# A nanobody against an ankyrin repeat surface

How does a binder grip a helical surface where hydrophobic side chains lie right beside charged ones? That is the problem posed by this ankyrin repeat domain-containing protein from an unclassified Nostoc. All structures and binding effects described here come from calculation, with none measured.

Target: MKATALHASAYLRHPEVMKILIEYGINIDAQGPYNGYTALHDAVWQHNIEGVRLLVNAGARLDIKSKNGDTPLDIAKKSGRKEIVAMLSG

Starting nanobody: EVQLVESGGGLVQPGGSLRLSCAASGRTSSINLMGWFRQAPGQEREFVALILLKSSRTDYSDSAKGRFTISRDNAKNTVYLQMNSLKPEDTGVYFCAAYQIFDDFEIYWGQGTQVTVSS

Predicted starting complex, target first:
Amino acid sequence: MKATALHASAYLRHPEVMKILIEYGINIDAQGPYNGYTALHDAVWQHNIEGVRLLVNAGARLDIKSKNGDTPLDIAKKSGRKEIVAMLSG
Amino acid sequence: EVQLVESGGGLVQPGGSLRLSCAASGRTSSINLMGWFRQAPGQEREFVALILLKSSRTDYSDSAKGRFTISRDNAKNTVYLQMNSLKPEDTGVYFCAAYQIFDDFEIYWGQGTQVTVSS
């Protein structure tokens, strides 16, 4: 299963494109085949704060685990992303 | 391959206007949207404006709203950025971007055009 354009735009920090894709009804919670990341995992990994906000506001699941067992919140905590930890906890 | 050529940058006084152009050539049929970003020295490239090529829907950054207008020539793959009421904070290199979203995600960039707003 291939990663979606939402993964790519999240990873590359293009929240302006993410907004469009979400509005067009892309599968927000799709998992990429390599690491099992959702777009939210990628946004957290890349410190894409506006992307995280867009995904959370669009109802992205916070509980999906990557292949190594990490939720997006787990990644945020491990990488010291305090603002993102607050966004995903709150 | 898609090539983007920007033009229209220059030196302008505060309150002035500039019109940037970006001509796309090559395999442009797969391009879904185009936009403008800018980069000041020591800063990351930031979003300015975008336009969806099929619908002509536009979106703007907060700093661009009300002052800048993105548009396109329907007969050609050329987009424009009309910049009015320019401020020193608008100074930077302006880059055109073209996005292929479907059938593999790709982003194409121009070389950039310098905009300097200074008295």

Numbering runs sequentially along each chain, without an antibody scheme. Residues numbered up to 24 here are the target's; higher numbers, including every mutation, are the binder's.

The target's helices present A5, A8, S9, L12, V17, I20, L21 and Y24, with charges at E16, K19 and E23, while R13 and H14 lie in a loop. Each step mutates the running best, initially the starting nanobody, and is compared with it.

## CDR2 and CDR3 across the helices

Q: What does L50->F + F105->H do?

A: Predicted affinity decreases sharply. In CDR2, L50 lay against target E16; in CDR3, F105 covered A5, A8, S9 and L12. The variant cannot be placed reliably, so its contacts are unknown, but polar histidine may suit that mostly nonpolar patch poorly.

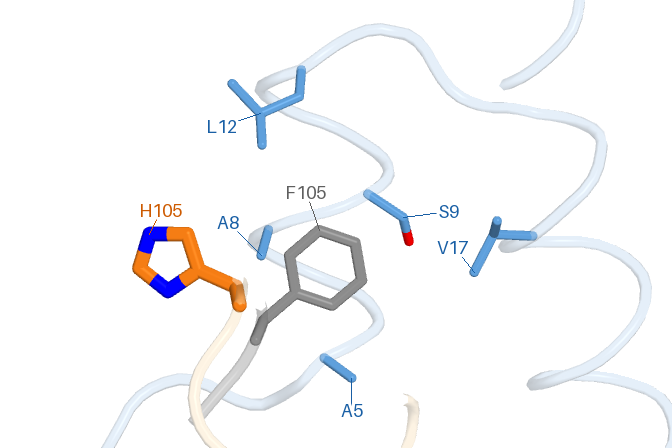
F105->H overlaid on the earlier pose near A5, A8, S9 and L12, with the old side chain gray, the new orange and target residues blue. Each close-up shows one of several predicted models, with close polar atoms joined by dashes; the discussion ignores those that don't recur across predictions.

Q: How does Y99->F + I101->V + I107->E, all in CDR3, fare?

A: It comes out ahead in the prediction and becomes the running best. F99 gives up tyrosine's hydrogen bonds to target H14 and E16 but still rests on H14 and V17, and V101 keeps the L21 contact. E107 hydrogen-bonds to H14, where isoleucine only packed. Elsewhere, L33 gains I20 and F37 leaves H14. A carboxylate is a plausible partner for histidine, though no mutation can be credited alone.

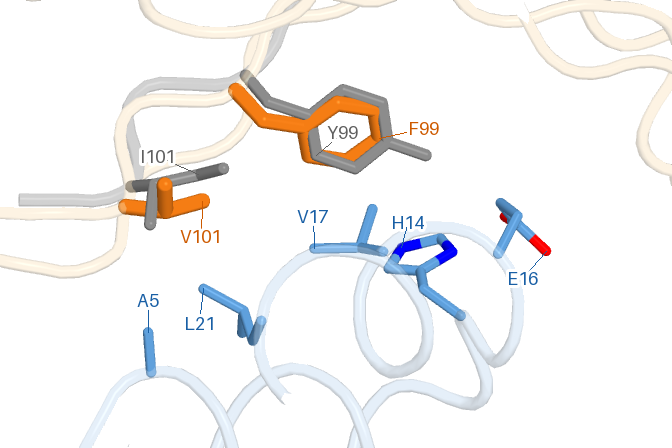
Y99->F and I101->V beside target H14, E16, V17 and L21.

Q: What about D59->Y + F99->W + F102->R?

A: The calculation strongly disfavors it, and no dependable pose emerges. Tyrosine cannot form D59's salt bridge with target K19, tryptophan adds bulk at H14 and V17, and arginine puts a charge where F102 met Y24.

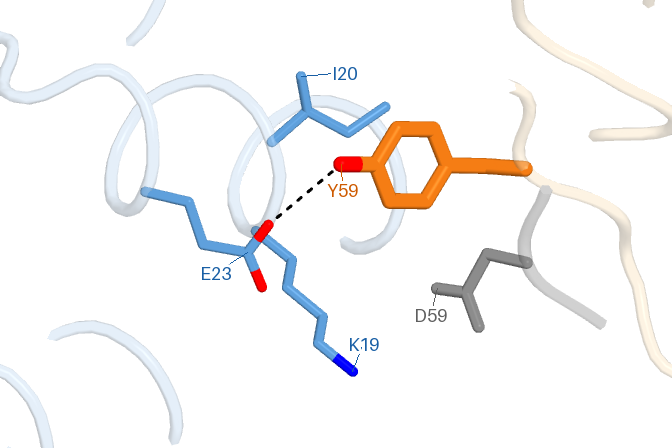
D59->Y near target K19, I20 and E23.

Q: What follows from L50->F + L52->P + F105->G?

A: The predicted effect is strongly negative, with the binding mode unresolved. Glycine leaves no side chain for the A5–L12 patch, and proline may distort CDR2 where L52 touched I20 and Y24.

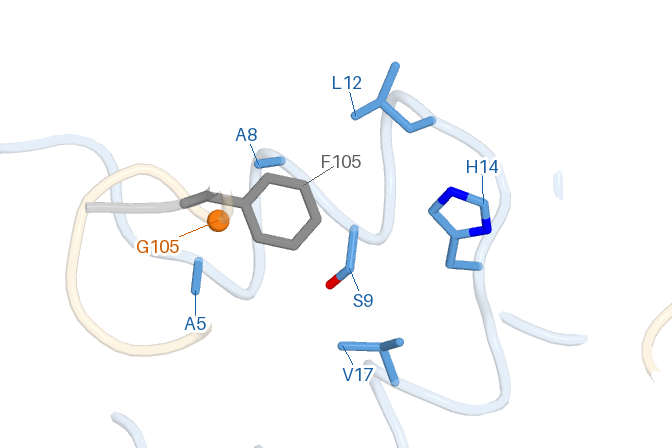
F105->G overlaid on the earlier pose, near target A5, A8, S9 and L12.

Q: How does L33->A + D59->S + V101->A compare?

A: It falls far behind in the prediction and yields no trustworthy complex. All the side chains shrink, probably withdrawing the contacts of CDR1's L33 with I20, D59 with K19, and V101 with L21.

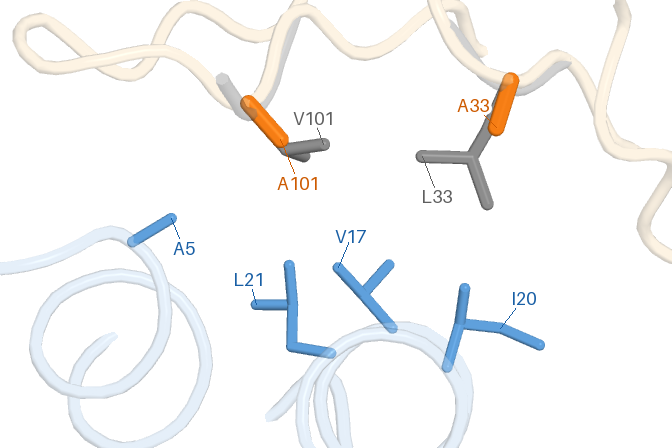
V101->A and L33->A overlaid on the earlier pose, near target V17, I20 and L21.

## Around K19, I20 and Y24

Q: What happens with L52->I + R57->F + F102->Y?

A: This is computed to be very unfavorable, and the pose is uncertain. CDR2's R57 touched I20 and paired with E23, despite lying near the like charge of K19. Phenylalanine removes both repulsion and salt bridge, while the other mutations alter the partners of Y24.

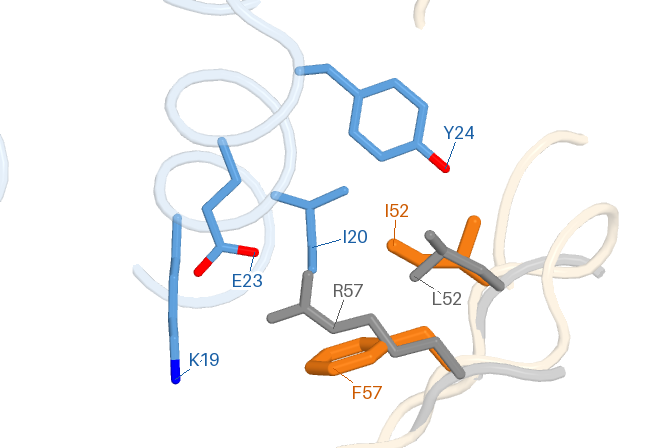
R57->F and L52->I overlaid on the earlier pose, near target K19, I20, E23 and Y24.

Q: And L50->Y + R57->L + D59->S?

A: Predicted affinity drops steeply, with no reliable placement. CDR2 loses the charges that paired with E23 and K19, and a bulky ring replaces the leucine beside E16. Either change could be responsible.

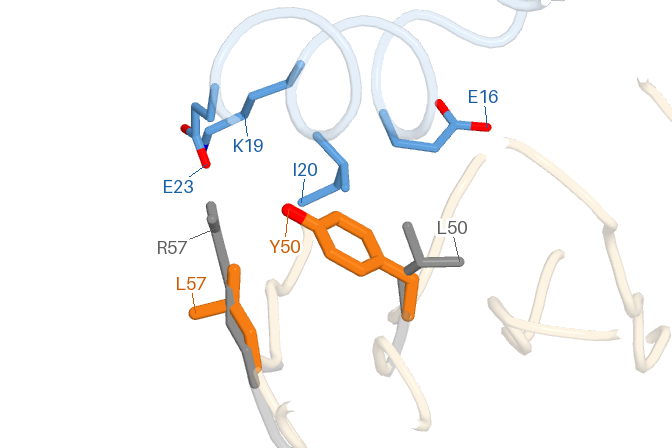
L50->Y and R57->L overlaid on the earlier pose, near target E16, K19, I20 and E23.

Q: What is the effect of L52->F + F99->H + V101->L?

A: The calculation heavily disfavors the set and settles on no clear pose. Side chains grow beside I20, Y24 and L21, and a polar ring replaces the phenyl against V17. Their separate effects cannot be told apart.

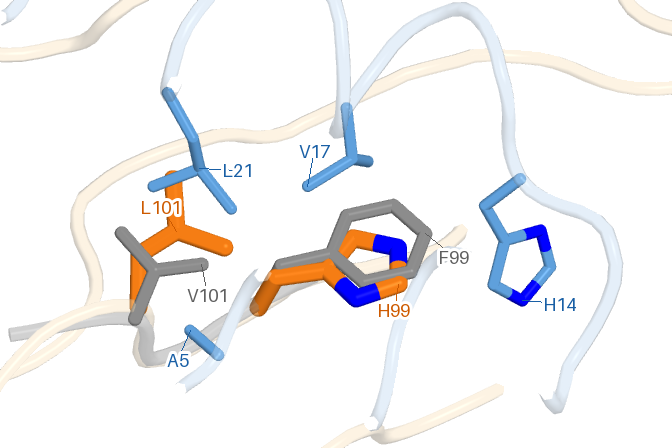
V101->L and F99->H overlaid on the earlier pose, near target H14, V17 and L21.

Q: What does S55->R + F105->M bring?

A: It comes out far behind in the prediction. In CDR2, R55 reaches Y24, where serine had no lasting contact. However, M105 keeps only A8 and S9, losing A5 and L12, and framework E44 loses its salt bridge to R13. A flexible chain seems to cover this patch less well than a flat ring.

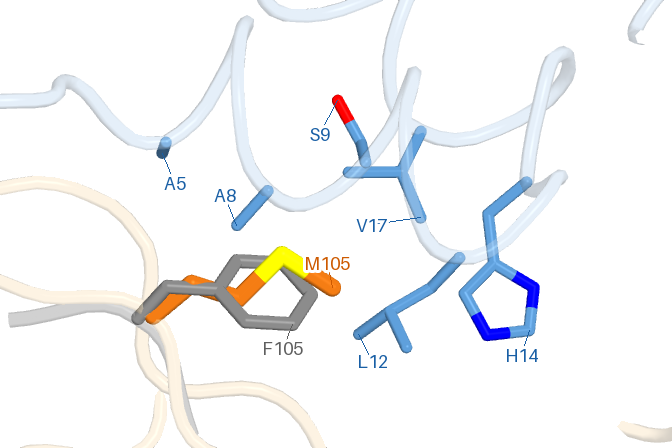
F105->M beside target A5, A8, S9 and L12.

Q: How about L50->I + D59->E + F105->N?

A: The predicted effect is severely negative, and the new contacts cannot be trusted. Isoleucine changes the branching beside E16, and glutamate keeps the charge facing K19. Small, polar asparagine on the A5–L12 patch is the most drastic change, and so a likely suspect.

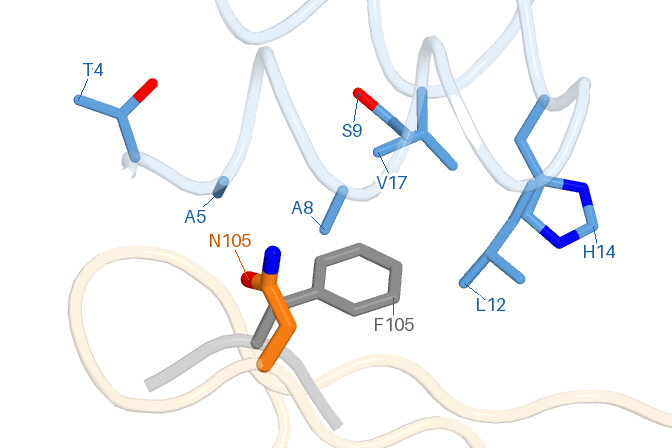
F105->N overlaid on the earlier pose, near target A5, A8, S9 and L12.

Q: Where does I31->L + L52->A + E107->L land?

A: It is computed to be much less favorable, without a credible pose. CDR1's I31 had no persistent contact, but alanine offers I20 and Y24 little surface, and leucine cannot make E107's hydrogen bond to H14.

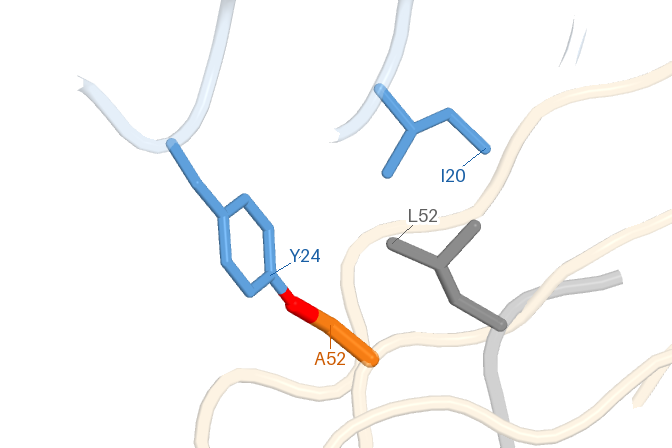
L52->A near target I20 and Y24.

## From the A5–L12 patch to Y24

Q: What does D104->Y + F105->M change?

A: Predicted affinity decreases greatly. Neither residue at CDR3 position 104 holds a contact. M105 keeps A8, S9 and L12 but trades A5 for H14. Meanwhile L33 and R57 leave I20 and F99 leaves V17, suggesting that the wider interface loosens.

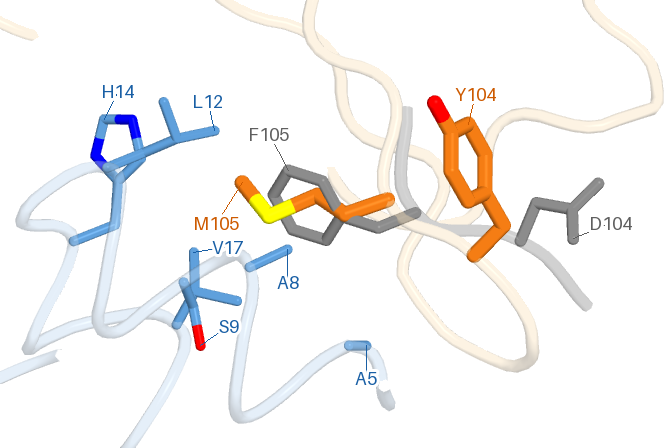
F105->M and D104->Y with target A5, A8, S9, L12, H14 and V17.

Q: How does L52->W + F99->N turn out?

A: It is strongly disfavored by the calculation, which finds no convincing arrangement. Tryptophan may crowd I20 and Y24, while asparagine removes the ring that lay on H14 and V17.

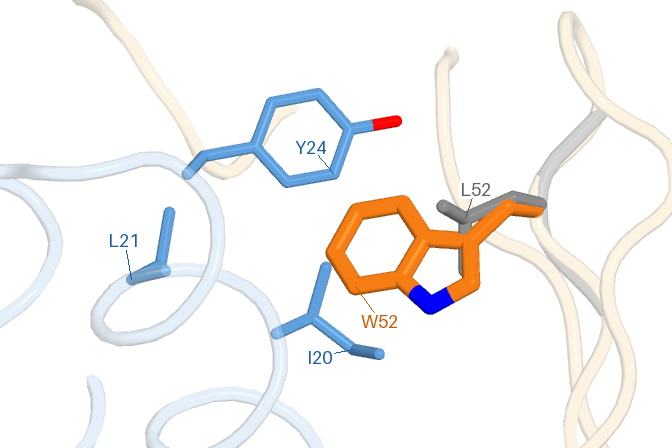
L52->W overlaid on the earlier pose, near target I20, L21 and Y24.

Q: What comes of L52->I + D59->E + V101->L?

A: Predicted affinity is about unchanged, so the running best stays. I52 keeps I20 but loses Y24, E59 still pairs with K19 while nearing the like charge of E23, and L101 keeps L21. L33 gains V17, and R57 moves away from K19 and I20. Since these conservative mutations are tolerated together, their companions probably explain the earlier losses.

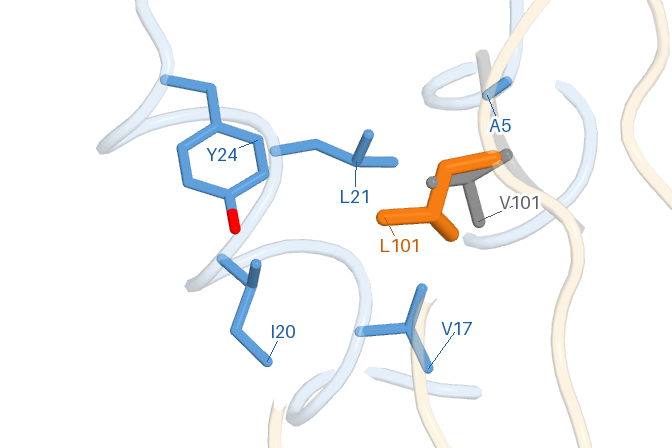
V101->L among target V17, I20, L21 and Y24.

Q: What about L50->M + D59->N?

A: The pair trails far behind in the prediction. M50 shifts from E16 to V17, and neutral N59 loses the K19 salt bridge, only grazing I20. R57 also draws away from K19 and I20. Either the lost charge pair or the changed packing could matter.

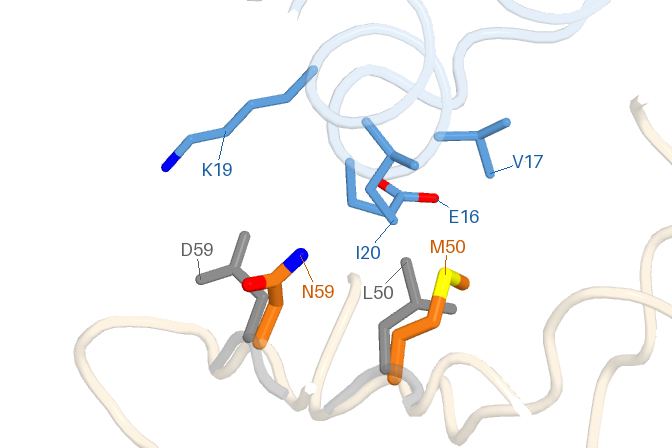
L50->M and D59->N beside target E16, V17, K19 and I20.

## The CDR2 edge and CDR3

Q: How does K54->N + S55->R + V101->L fare?

A: The predicted effect is roughly neutral, and nothing is carried forward. N54 brushes Y24, which lysine did not hold, while R55, like serine, finds no steady partner. L101 retains L21, and L33 gains V17. Tolerance of R55 here points to F105->M as the likelier cause when those two were paired.

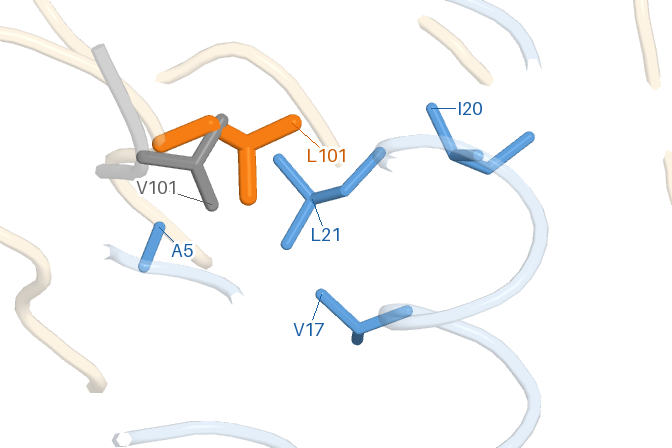
V101->L near target A5, V17, I20 and L21.

Q: What does F105->Y + E107->F do?

A: It is computed to be highly unfavorable, leaving the pose in doubt. Tyrosine brings a hydroxyl to the A5–L12 patch, and phenylalanine cannot hydrogen-bond to H14. With both changed, tyrosine cannot be judged alone.

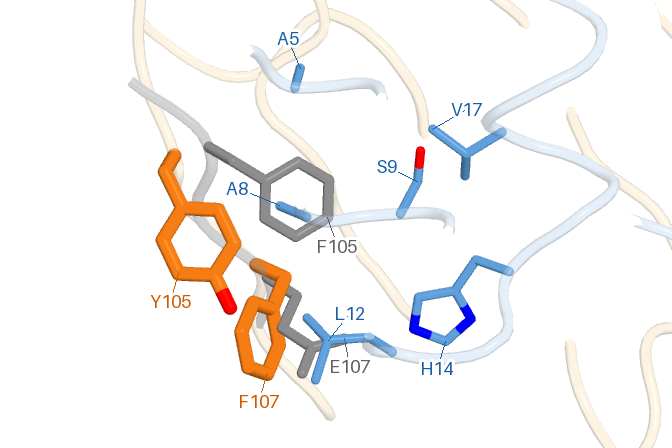
F105->Y and E107->F overlaid on the earlier pose, near target A5, S9, L12 and H14.

Q: What results from V101->I + D104->Y?

A: Predicted affinity increases, and this becomes the running best. The restored I101 reaches V17 as well as L21, and Y104 lightly touches A5, where aspartate had no steady contact. Extra nonpolar contact may help, but the contacts explain the gain only partly: the D59–K19 salt bridge disappears, R57 leaves I20, and F99 leaves H14.

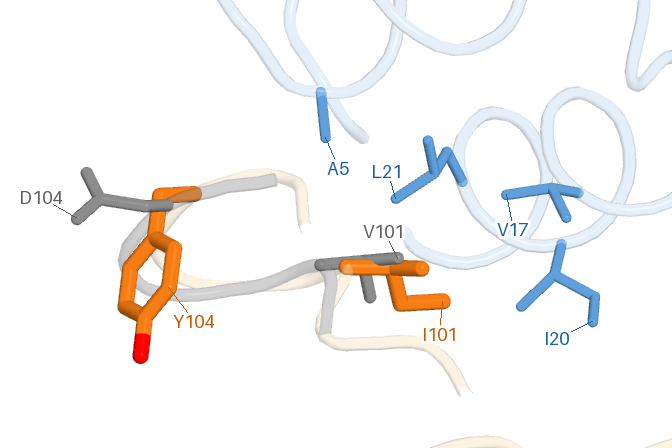
V101->I and D104->Y near target A5, V17, I20 and L21.

Q: And L52->M + I101->V + F105->M?

A: The calculation disfavors it by a wide margin. M52 adds I20 to the Y24 contact, but V101 loses V17, M105 loses L12, and F102 leaves Y24. New contacts of L33 with V17, F37 with H14, and L50 with I20 apparently do not compensate.

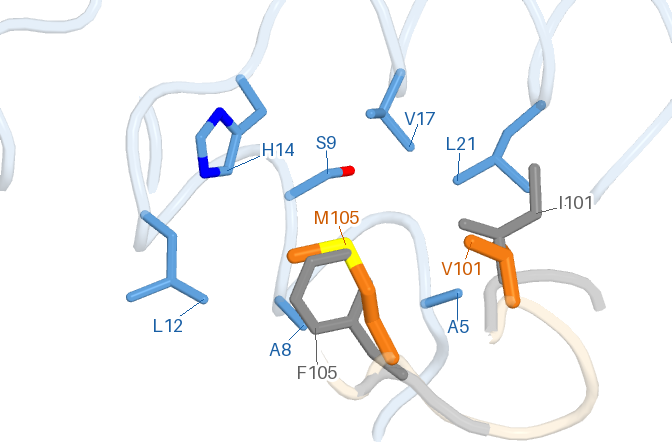
F105->M and I101->V with target A5, A8, S9, L12, V17 and L21.

## The whole interface

The overall best carries Y99->F + D104->Y + I107->E, with position 101 back at isoleucine. It comes out far ahead of the start in the prediction, with moderate confidence in its modelled interface.

Final nanobody: EVQLVESGGGLVQPGGSLRLSCAASGRTSSINLMGWFRQAPGQEREFVALILLKSSRTDYSDSAKGRFTISRDNAKNTVYLQMNSLKPEDTGVYFCAAFQIFDYFEEYWGQGTQVTVSS

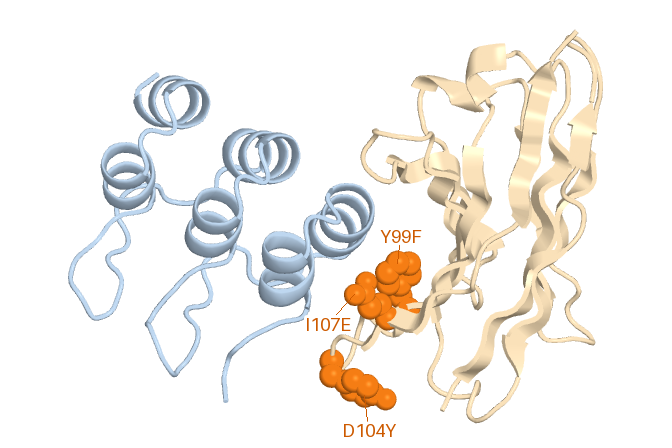
The final complex, target pale blue and binder pale orange, with side chains that differ from the start as orange spheres.

The predictions favor a nonpolar center with polar partners around it. They favor phenylalanine at binder position 105 over target A5, A8, S9 and L12, F99 against V17, and a branched aliphatic residue at 101 against L21, with isoleucine also reaching V17. L33 covers I20, while L52 and F102 meet Y24. L50 and framework F37 and F47 lie against E16, and W109 against H14.

Among polar contacts, the favored design pairs E107 with H14, R57 with E23, and E44 with R13. An acid at 59 appears in every variant that holds level or gains, although its salt bridge to K19 is dispensable in the model.

The predictions argue against replacing F105 or L50, greatly resizing L52, putting polar or larger side chains at 99, and removing the charges of R57, D59 or E107. These mutations always came with others, so each warning is an inference from the pattern.